# Fitting a minibinder to the strands of a DUF4318 protein

A site made mostly of β-strands poses two chemical problems at once. Its exposed backbone needs hydrogen-bond partners at the right spacing, while the neighbouring side chains, some greasy and some charged, need a surface that suits them. Here the site belongs to a DUF4318 domain-containing protein from the Terrabacteria group, and the binder is a 92-residue minibinder.

Target sequence: MTEPTYILIRESSNESGYTAHPFPTETSAYAAMDCMVESDTAAIETTYHLSPRVEQVSSYKTQLIFDTIIAESDMTVKITYSVYAIEK

Starting binder: DEFSLTWTTRDGDPLTIRFYQDDDDNDLLVLRVTDEDDGDLLSTFAFRKDDDPNEHALMFTIDDDTYVAVAEKDPATGDFDNVEMTVYRLLR

Folding the sequences together gives this model.
Amino acid sequence: MTEPTYILIRESSNESGYTAHPFPTETSAYAAMDCMVESDTAAIETTYHLSPRVEQVSSYKTQLIFDTIIAESDMTVKITYSVYAIEK
Amino acid sequence: DEFSLTWTTRDGDPLTIRFYQDDDDNDLLVLRVTDEDDGDLLSTFAFRKDDDPNEHALMFTIDDDTYVAVAEKDPATGDFDNVEMTVYRLLR
């Protein structure tokens, strides 16, 4: 059993709550971030027929950003992916 | 259905963390974090259960330390009664 040392947090501005994904290494956490960014980009392109922007907010934080119309209002949706070191 | 965890910070502060589904809205999840020494409500969030994740995470801050609680539902039942919860302290 390998204790996790890093955690990937995913948050979307149009949803409440977070998903959290612990990993045993920094490398595995960032690899998972890259996979999630790719997967979410494809889902956004399929669902909204647009390409989101990818921004590196900091060394540990990436955002997908797109504008859409929800409930007849213009909205900016941001999906934020963050990697943190952790301890129990 | 309700999940509850009693947890002590590294400074010795005992907390109760309750994670439960709202009685009136099956998709609404509620977190309550209470200081057990004085009964103060330190944090509460209400958020909608997403049908995508089998895991839920809640972030909260106590005395400038940030924590994340990770709760995993039983994927076969979706039932909170079988939830395991782990609390991690975020470093930096």

All structures and outcomes here are model predictions, not experimental results.

At the start, binder A57 pairs its backbone with target Y18, and binder M59 packs on that same tyrosine. Near the binder's C-terminus, R89 and L91 pair with the backbone of target E87 and A85, while binder Y88 lies against target P4, I7, I86 and K88. Each round is compared with the working design, the best so far. Swaps always refer to the binder.

## Round 1: L90A/L91I

If L90A/L91I is engineered into this binder, the target is predicted to find it a looser partner. Binder L90, on strand 7, packs on target Y84, and L91, in the loop beyond, covers target A85, I86 and E87. Alanine shortens the first side chain and isoleucine moves the branch of the second next to the backbone. Either could spoil the fit, but the variant has no reliable pose to inspect.

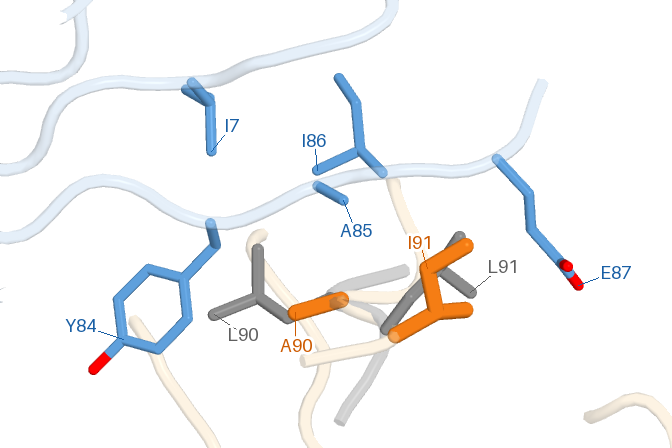
L90A/L91I beside target I7, Y84, A85, I86 and E87, with old side chains gray, new ones orange and target residues blue. The close-ups each come from a single predicted structure, whose polar contacts are dashed; the text goes by what most predictions agree on, which may be fewer bonds.

## Round 2: L58V/M59I/V87T

In the L58V/M59I/V87T variant, the modelled bond with the target is weaker than in the working design. On binder strand 5, M59 packs on target Y18 and L58 has no lasting contact; V87, on strand 7, only grazes target K88. Stiffer β-branched residues might fit strand 5 less well, but with no convincing placement the cause stays open.

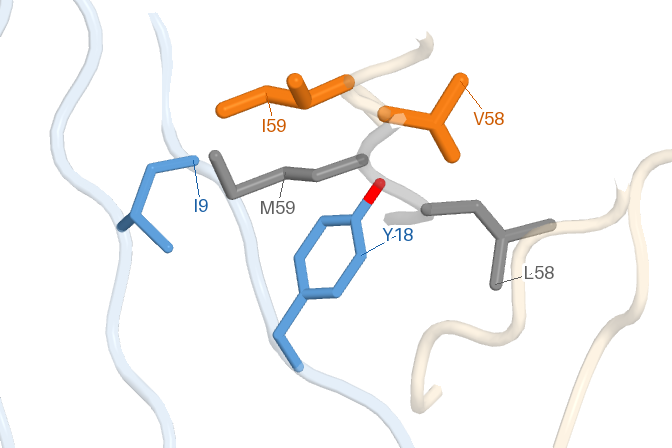
L58V and M59I near target I9 and Y18.

## Round 3: Y88H/L90Y

The model's output for Y88H/L90Y is impaired binding. Histidine offers a smaller, more polar ring to the largely hydrophobic patch under binder Y88, while tyrosine puts a rigid ring where binder L90 meets target Y84. Both are plausible costs, though no dependable complex emerges.

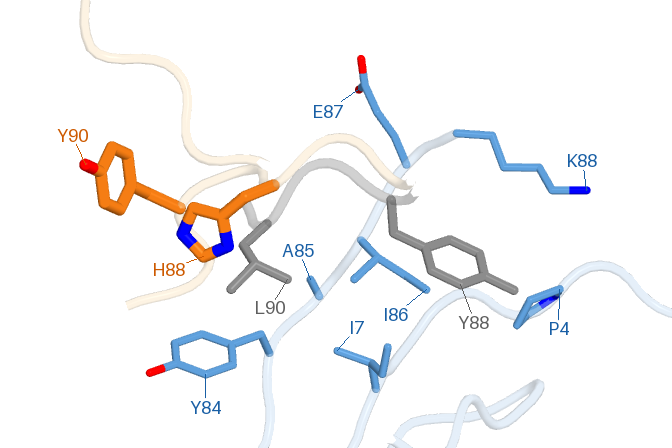
Y88H/L90Y laid onto the earlier design's pose, with target P4, I7 and Y84 through K88.

## Round 4: L58T/T77S/T86E

L58T/T77S/T86E, compared with the working design, produces tighter predicted binding. On strand 7, binder T86 merely packs on target K88, whereas glutamate forms a salt bridge with it. Binder T58 just brushes target Y18, loop residue S77 stays clear, and the backbone bond from binder A57 to target Y18 drops out. The charge pair is the most obvious explanation, though it is not tested alone. All three swaps enter the working design.

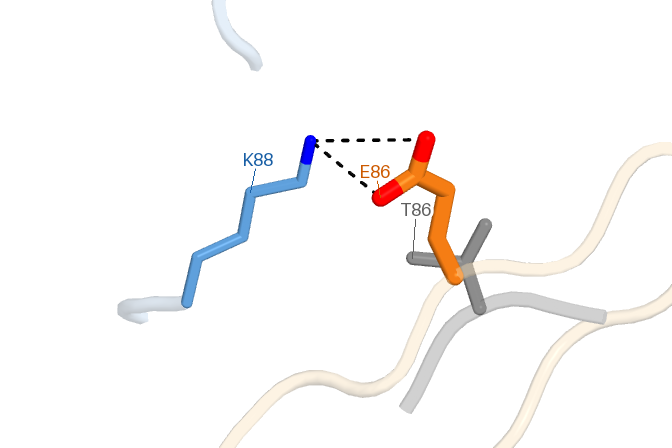
T86E beside target K88.

## Round 5: A57F/Y88I/R89E

For the binder carrying A57F/Y88I/R89E, predicted association is strongly disfavored relative to the working design. No credible pose remains, and each swap is suspect. Phenylalanine adds bulk where binder A57 meets target Y18, isoleucine removes the ring covering target P4, P22, I86 and K88, and glutamate replaces the arginine that bridges to target E87, putting acid against acid.

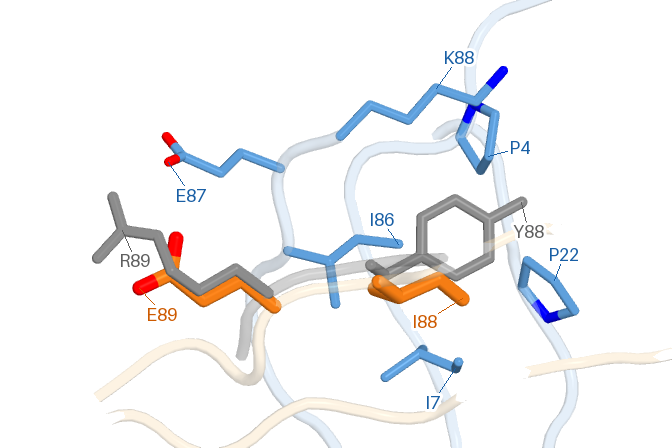
Y88I and R89E laid onto the earlier design's pose, with target P4, I7, P22, I86, E87 and K88.

## Round 6: R10Q/R89H

Computed affinity following R10Q/R89H turns out essentially unchanged. Both binder arginines form salt bridges with target E87, and R10, in a loop, also bonds to the backbone of target K88. Glutamine hardly reaches either residue, but binder H89 keeps the backbone pairing and packing with target E87 and adds a hydrogen bond to it. A polar partner apparently suffices here. The arginines stay.

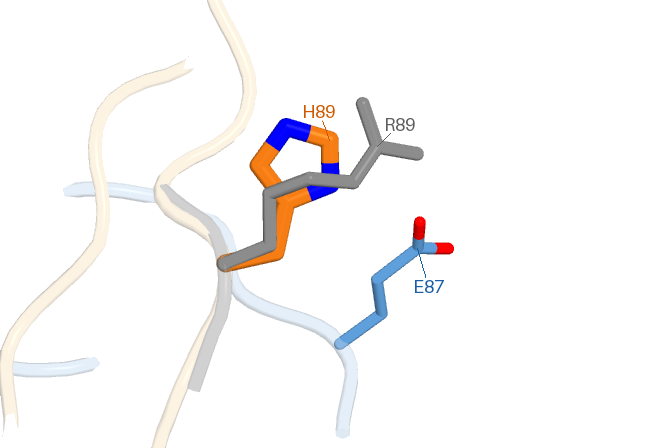
R89H beside target E87.

## Round 7: A57I/L91Y

With A57I/L91Y built in, the target is expected to find the binder a much looser partner. Binder A57 sits against target Y18, and L91 both pairs with target A85 and packs along that strand. Larger side chains could prevent such close approaches, but the model cannot place the variant with confidence.

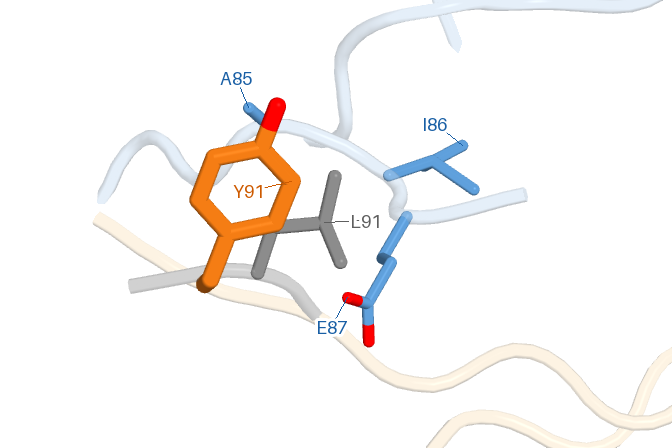
L91Y beside target A85, I86 and E87.

## Round 8: V70F/E86D/L90M

In the V70F/E86D/L90M variant, the predicted bond is weaker than in the working design. Binder D86, a methylene shorter than glutamate, loses the salt bridge to target K88, while M90 still packs on target Y84. On strand 6, binder V70 grazes target I7 and A20; phenylalanine packs on I7 and P22, and binder Y88 loses P22 as it gains target E3 and E87. The missing bridge or the rearranged packing could be responsible.

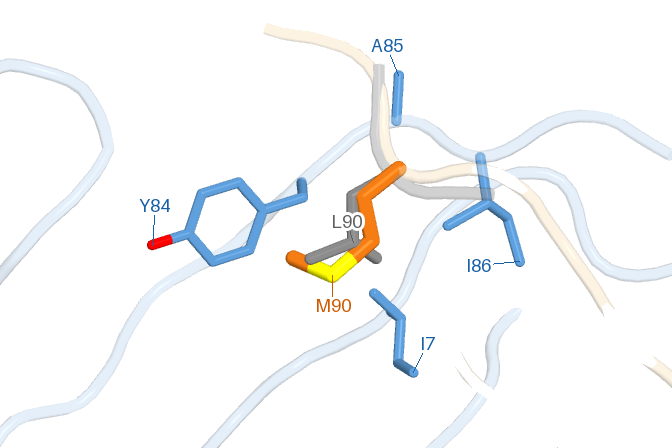
L90M with target I7, Y84, A85 and I86.

## Round 9: A57V/V87I

For A57V/V87I, the model reports practically unaltered binding. Binder V57 extends alanine's contact with target Y18 to T19 and A20, and binder I87, like valine, only skims target E87 and K88. Elsewhere, binder V68 gains target I9 and binder Y88 loses target P22. Position 57 seems to have room for valine, but neither swap is kept.

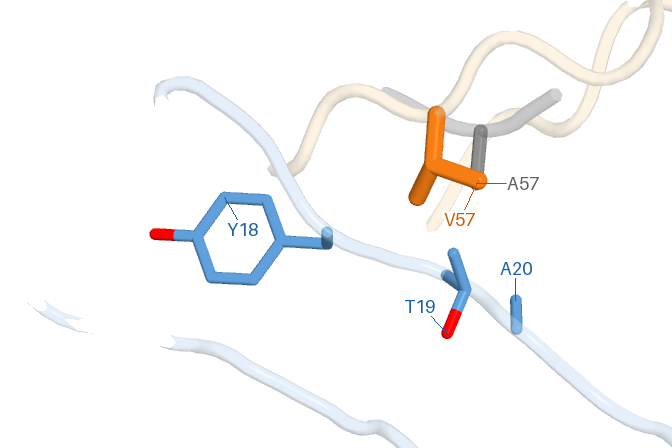
A57V against target Y18, T19 and A20.

## Round 10: V70I/V87D

V70I/V87D produces far looser predicted binding than the working design, with no trustworthy pose. Both binder valines touch the target only lightly, 70 at I7 and A20, and 87 at E87 and K88, so their contacts explain little. Aspartate is a poor strand former and would sit near acidic target E87; the extra bulk at 70 may also matter.

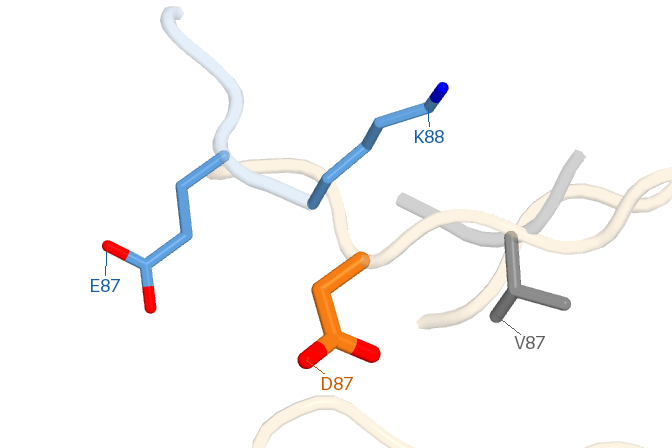
V87D laid onto the earlier design's pose, near target E87 and K88.

## Round 11: E86N/V87L

With E86N/V87L, the modelled association is on par with the working design. Binder N86 trades the salt bridge to target K88 for a hydrogen bond and packing, and L87 remains marginal. Binder M59 also gains target I9, and binder R92 bridges to target E26. A neutral partner for the lysine seems workable, although those gains may be compensating. The swaps are set aside.

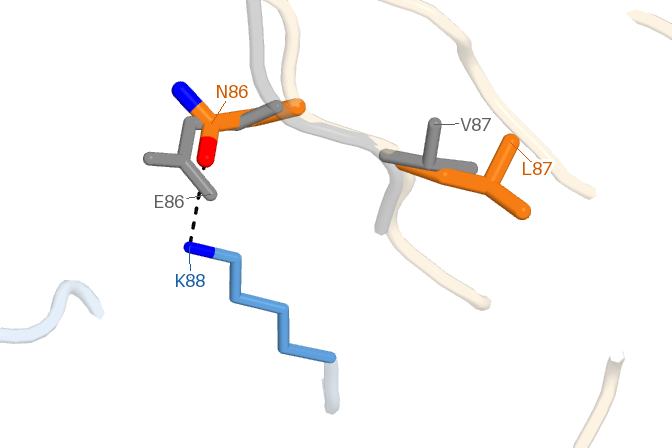
E86N/V87L beside target K88.

## Round 12: F45N/E55H

Predicted affinity following F45N/E55H turns out higher. On strand 4, binder F45 simply packs on target Y18; asparagine keeps that contact and hydrogen-bonds to the tyrosine's backbone. On strand 5, binder E55 brushes target A20, H21 and P22, and histidine brushes only A20. Satisfying exposed backbone may help, as may removing a charge. Both swaps are carried forward.

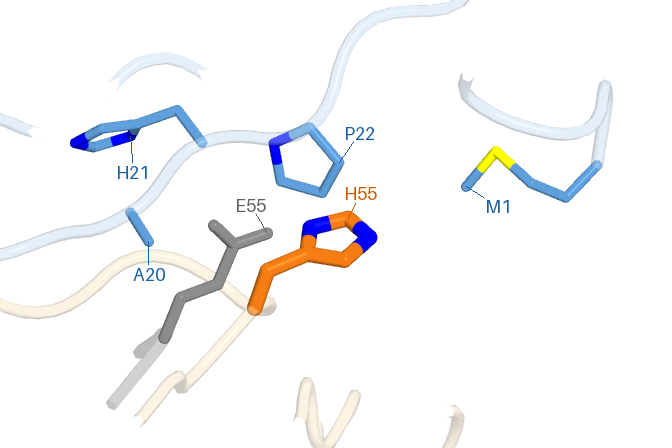
E55H with target M1, A20, H21 and P22.

## Round 13: S4I/W7Y/A46N

If S4I/W7Y/A46N is introduced, the target should, by prediction, find the binder much the same partner. Binder positions 4 and 7, on strand 1, and 46, on strand 4, make no persistent target contact before or after, which fits the outcome. None is kept.

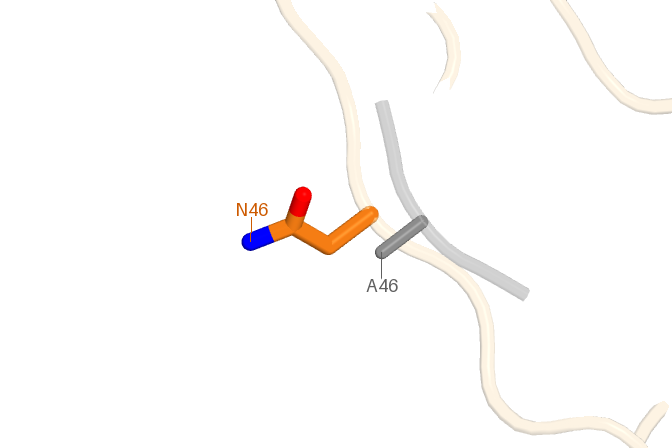
A46N, with no target residue close enough to draw.

## Round 14: R10A/M59R/E72Y

In the R10A/M59R/E72Y variant, the computed bond is about as strong as in the working design. Binder M59 packs on target I9 and Y18 and bonds to the backbone of Y18. Arginine keeps the Y18 packing and otherwise exchanges these for a salt bridge with target E11, apparently an even trade. Binder A10 gives up what are by now faint contacts, and Y72, on strand 6, just reaches target P22. The working design stands.

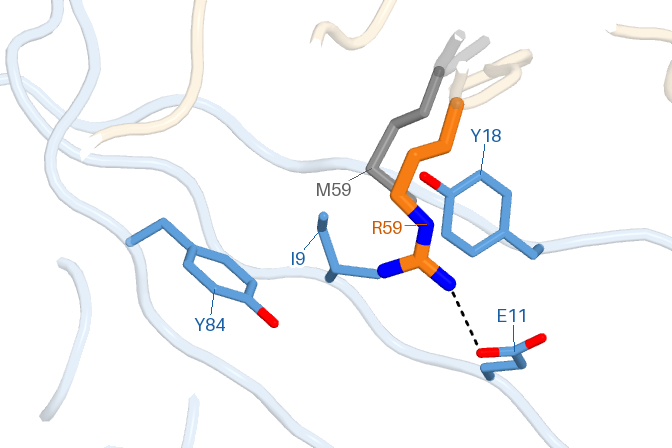
M59R among target I9, E11, Y18 and Y84.

## Round 15: W7Y/F19Y

The model's output for W7Y/F19Y is greatly improved binding, which direct contacts do not explain. Binder Y7 only grazes target K88, and binder Y19, on strand 2, stays off the target, as both original residues do. Elsewhere, binder A57 gains target T19, L90 gains target I9, and M59 loses its backbone bond to target Y18, so the binder's sheet may be settling differently. W7Y brings no gain in round 13, which hints at F19Y or the combination without isolating either. Both are adopted.

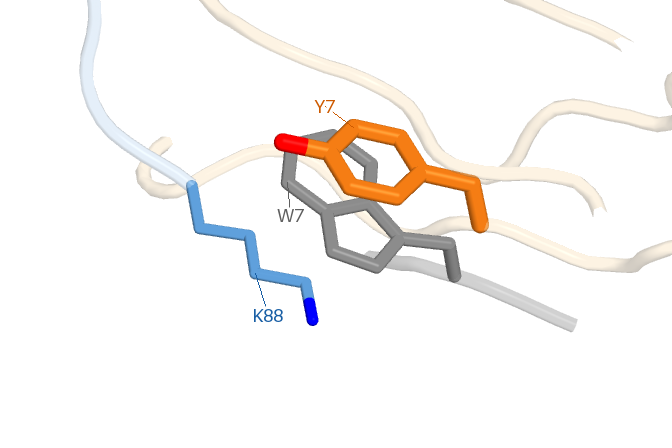
W7Y near target K88.

## Round 16: D52N/V70L

D52N/V70L, set against the working design, produces much looser predicted binding. Binder N52, in a loop, newly packs on target T19, and L70 extends valine's contact with target A20 to P22. However, binder A57 loses its packing on target Y18, and L90 loses target I9. Contact gained at these spots may tilt the binder away from more useful ones.

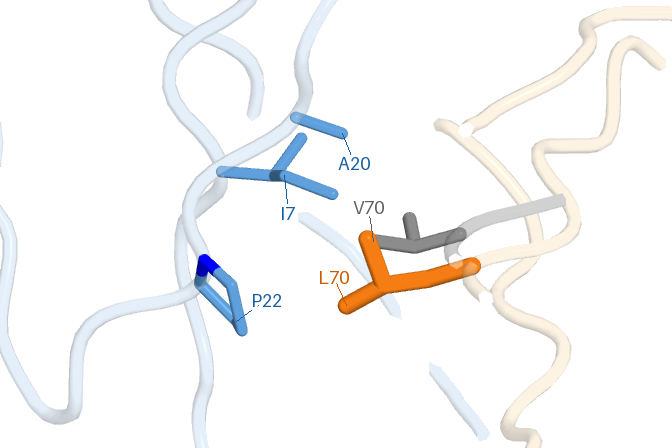
V70L with target I7, A20 and P22.

## Round 17: M59V/E72D

For the binder carrying M59V/E72D, predicted association is level with the working design. Binder V59 holds on to target Y18 but no longer reaches I9, and position 72 stays clear with either acid. Like the arginine in round 14, this suggests that 59 can do without target I9. Neither swap is retained.

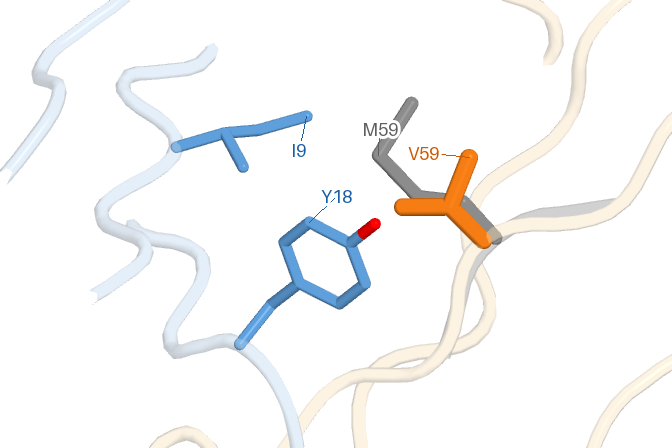
M59V beside target I9 and Y18.

## Round 18: V70N/Y88L/R89F

Computed affinity following V70N/Y88L/R89F turns out far lower, and no pose is well defined. Asparagine puts a polar group where binder V70 packs on target A20. Leucine is unlikely to cover the broad footprint of binder Y88, and phenylalanine offers target E87 neither charge nor a side-chain hydrogen bond. Any of these could contribute.

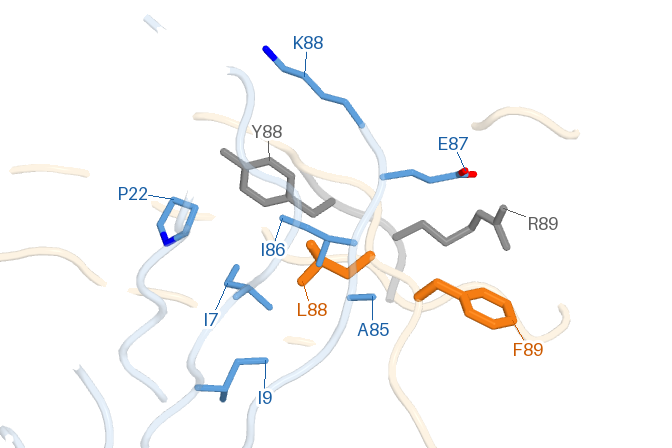
Y88L and R89F laid onto the earlier design's pose, with target I7, I9, P22 and A85 through K88.

## What the target asks of a binder

The best design is that of round 15, carrying W7Y/F19Y/F45N/E55H/L58T/T77S/T86E. It has a confidently modelled interface and is predicted to bind far better than the start.

Final binder: DEFSLTYTTRDGDPLTIRYYQDDDDNDLLVLRVTDEDDGDLLSTNAFRKDDDPNHHATMFTIDDDTYVAVAEKDPASGDFDNVEMEVYRLLR

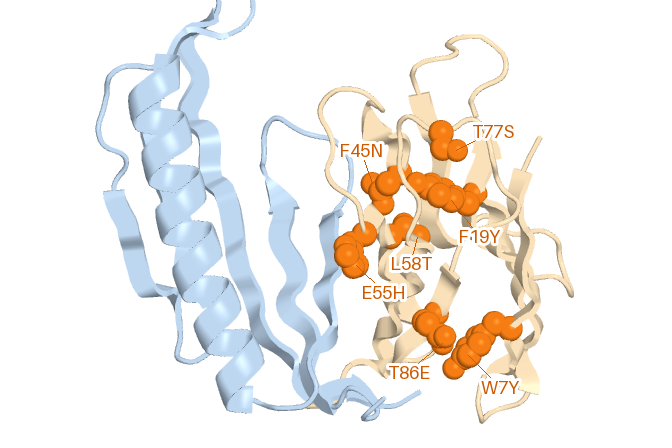
The whole final complex, target pale blue and binder pale orange, with side chains that differ from the start as orange spheres.

The predictions favor backbone pairing along both target strands. In the final model, binder H55 and A57 pair with target A20 and Y18, and binder R89 and L91 with target E87 and A85. Binder N45 now packs on target G17.

Around that framework, they favor tyrosine at binder 88, spanning target P4, I7, P22, I86 and K88, leucines at 90 and 91, and valine at 70 against target A20. Every variant altering one of these fares worse, though always with other swaps present. Binder 57 suits alanine or valine, while 59 accepts methionine, arginine or valine against target Y18. The charged residues call for polar partners: glutamate or asparagine at binder 86 for target K88, and arginine or histidine at 89 for target E87. Tyrosines at binder 7 and 19 are favored together, for reasons that remain unclear.

The changes to avoid, on these grouped predictions, are added bulk at binder 70, anything larger than valine at 57, loss of the tyrosine at 88, aspartate at 86 or 87, and an acidic or purely hydrophobic side chain at 89.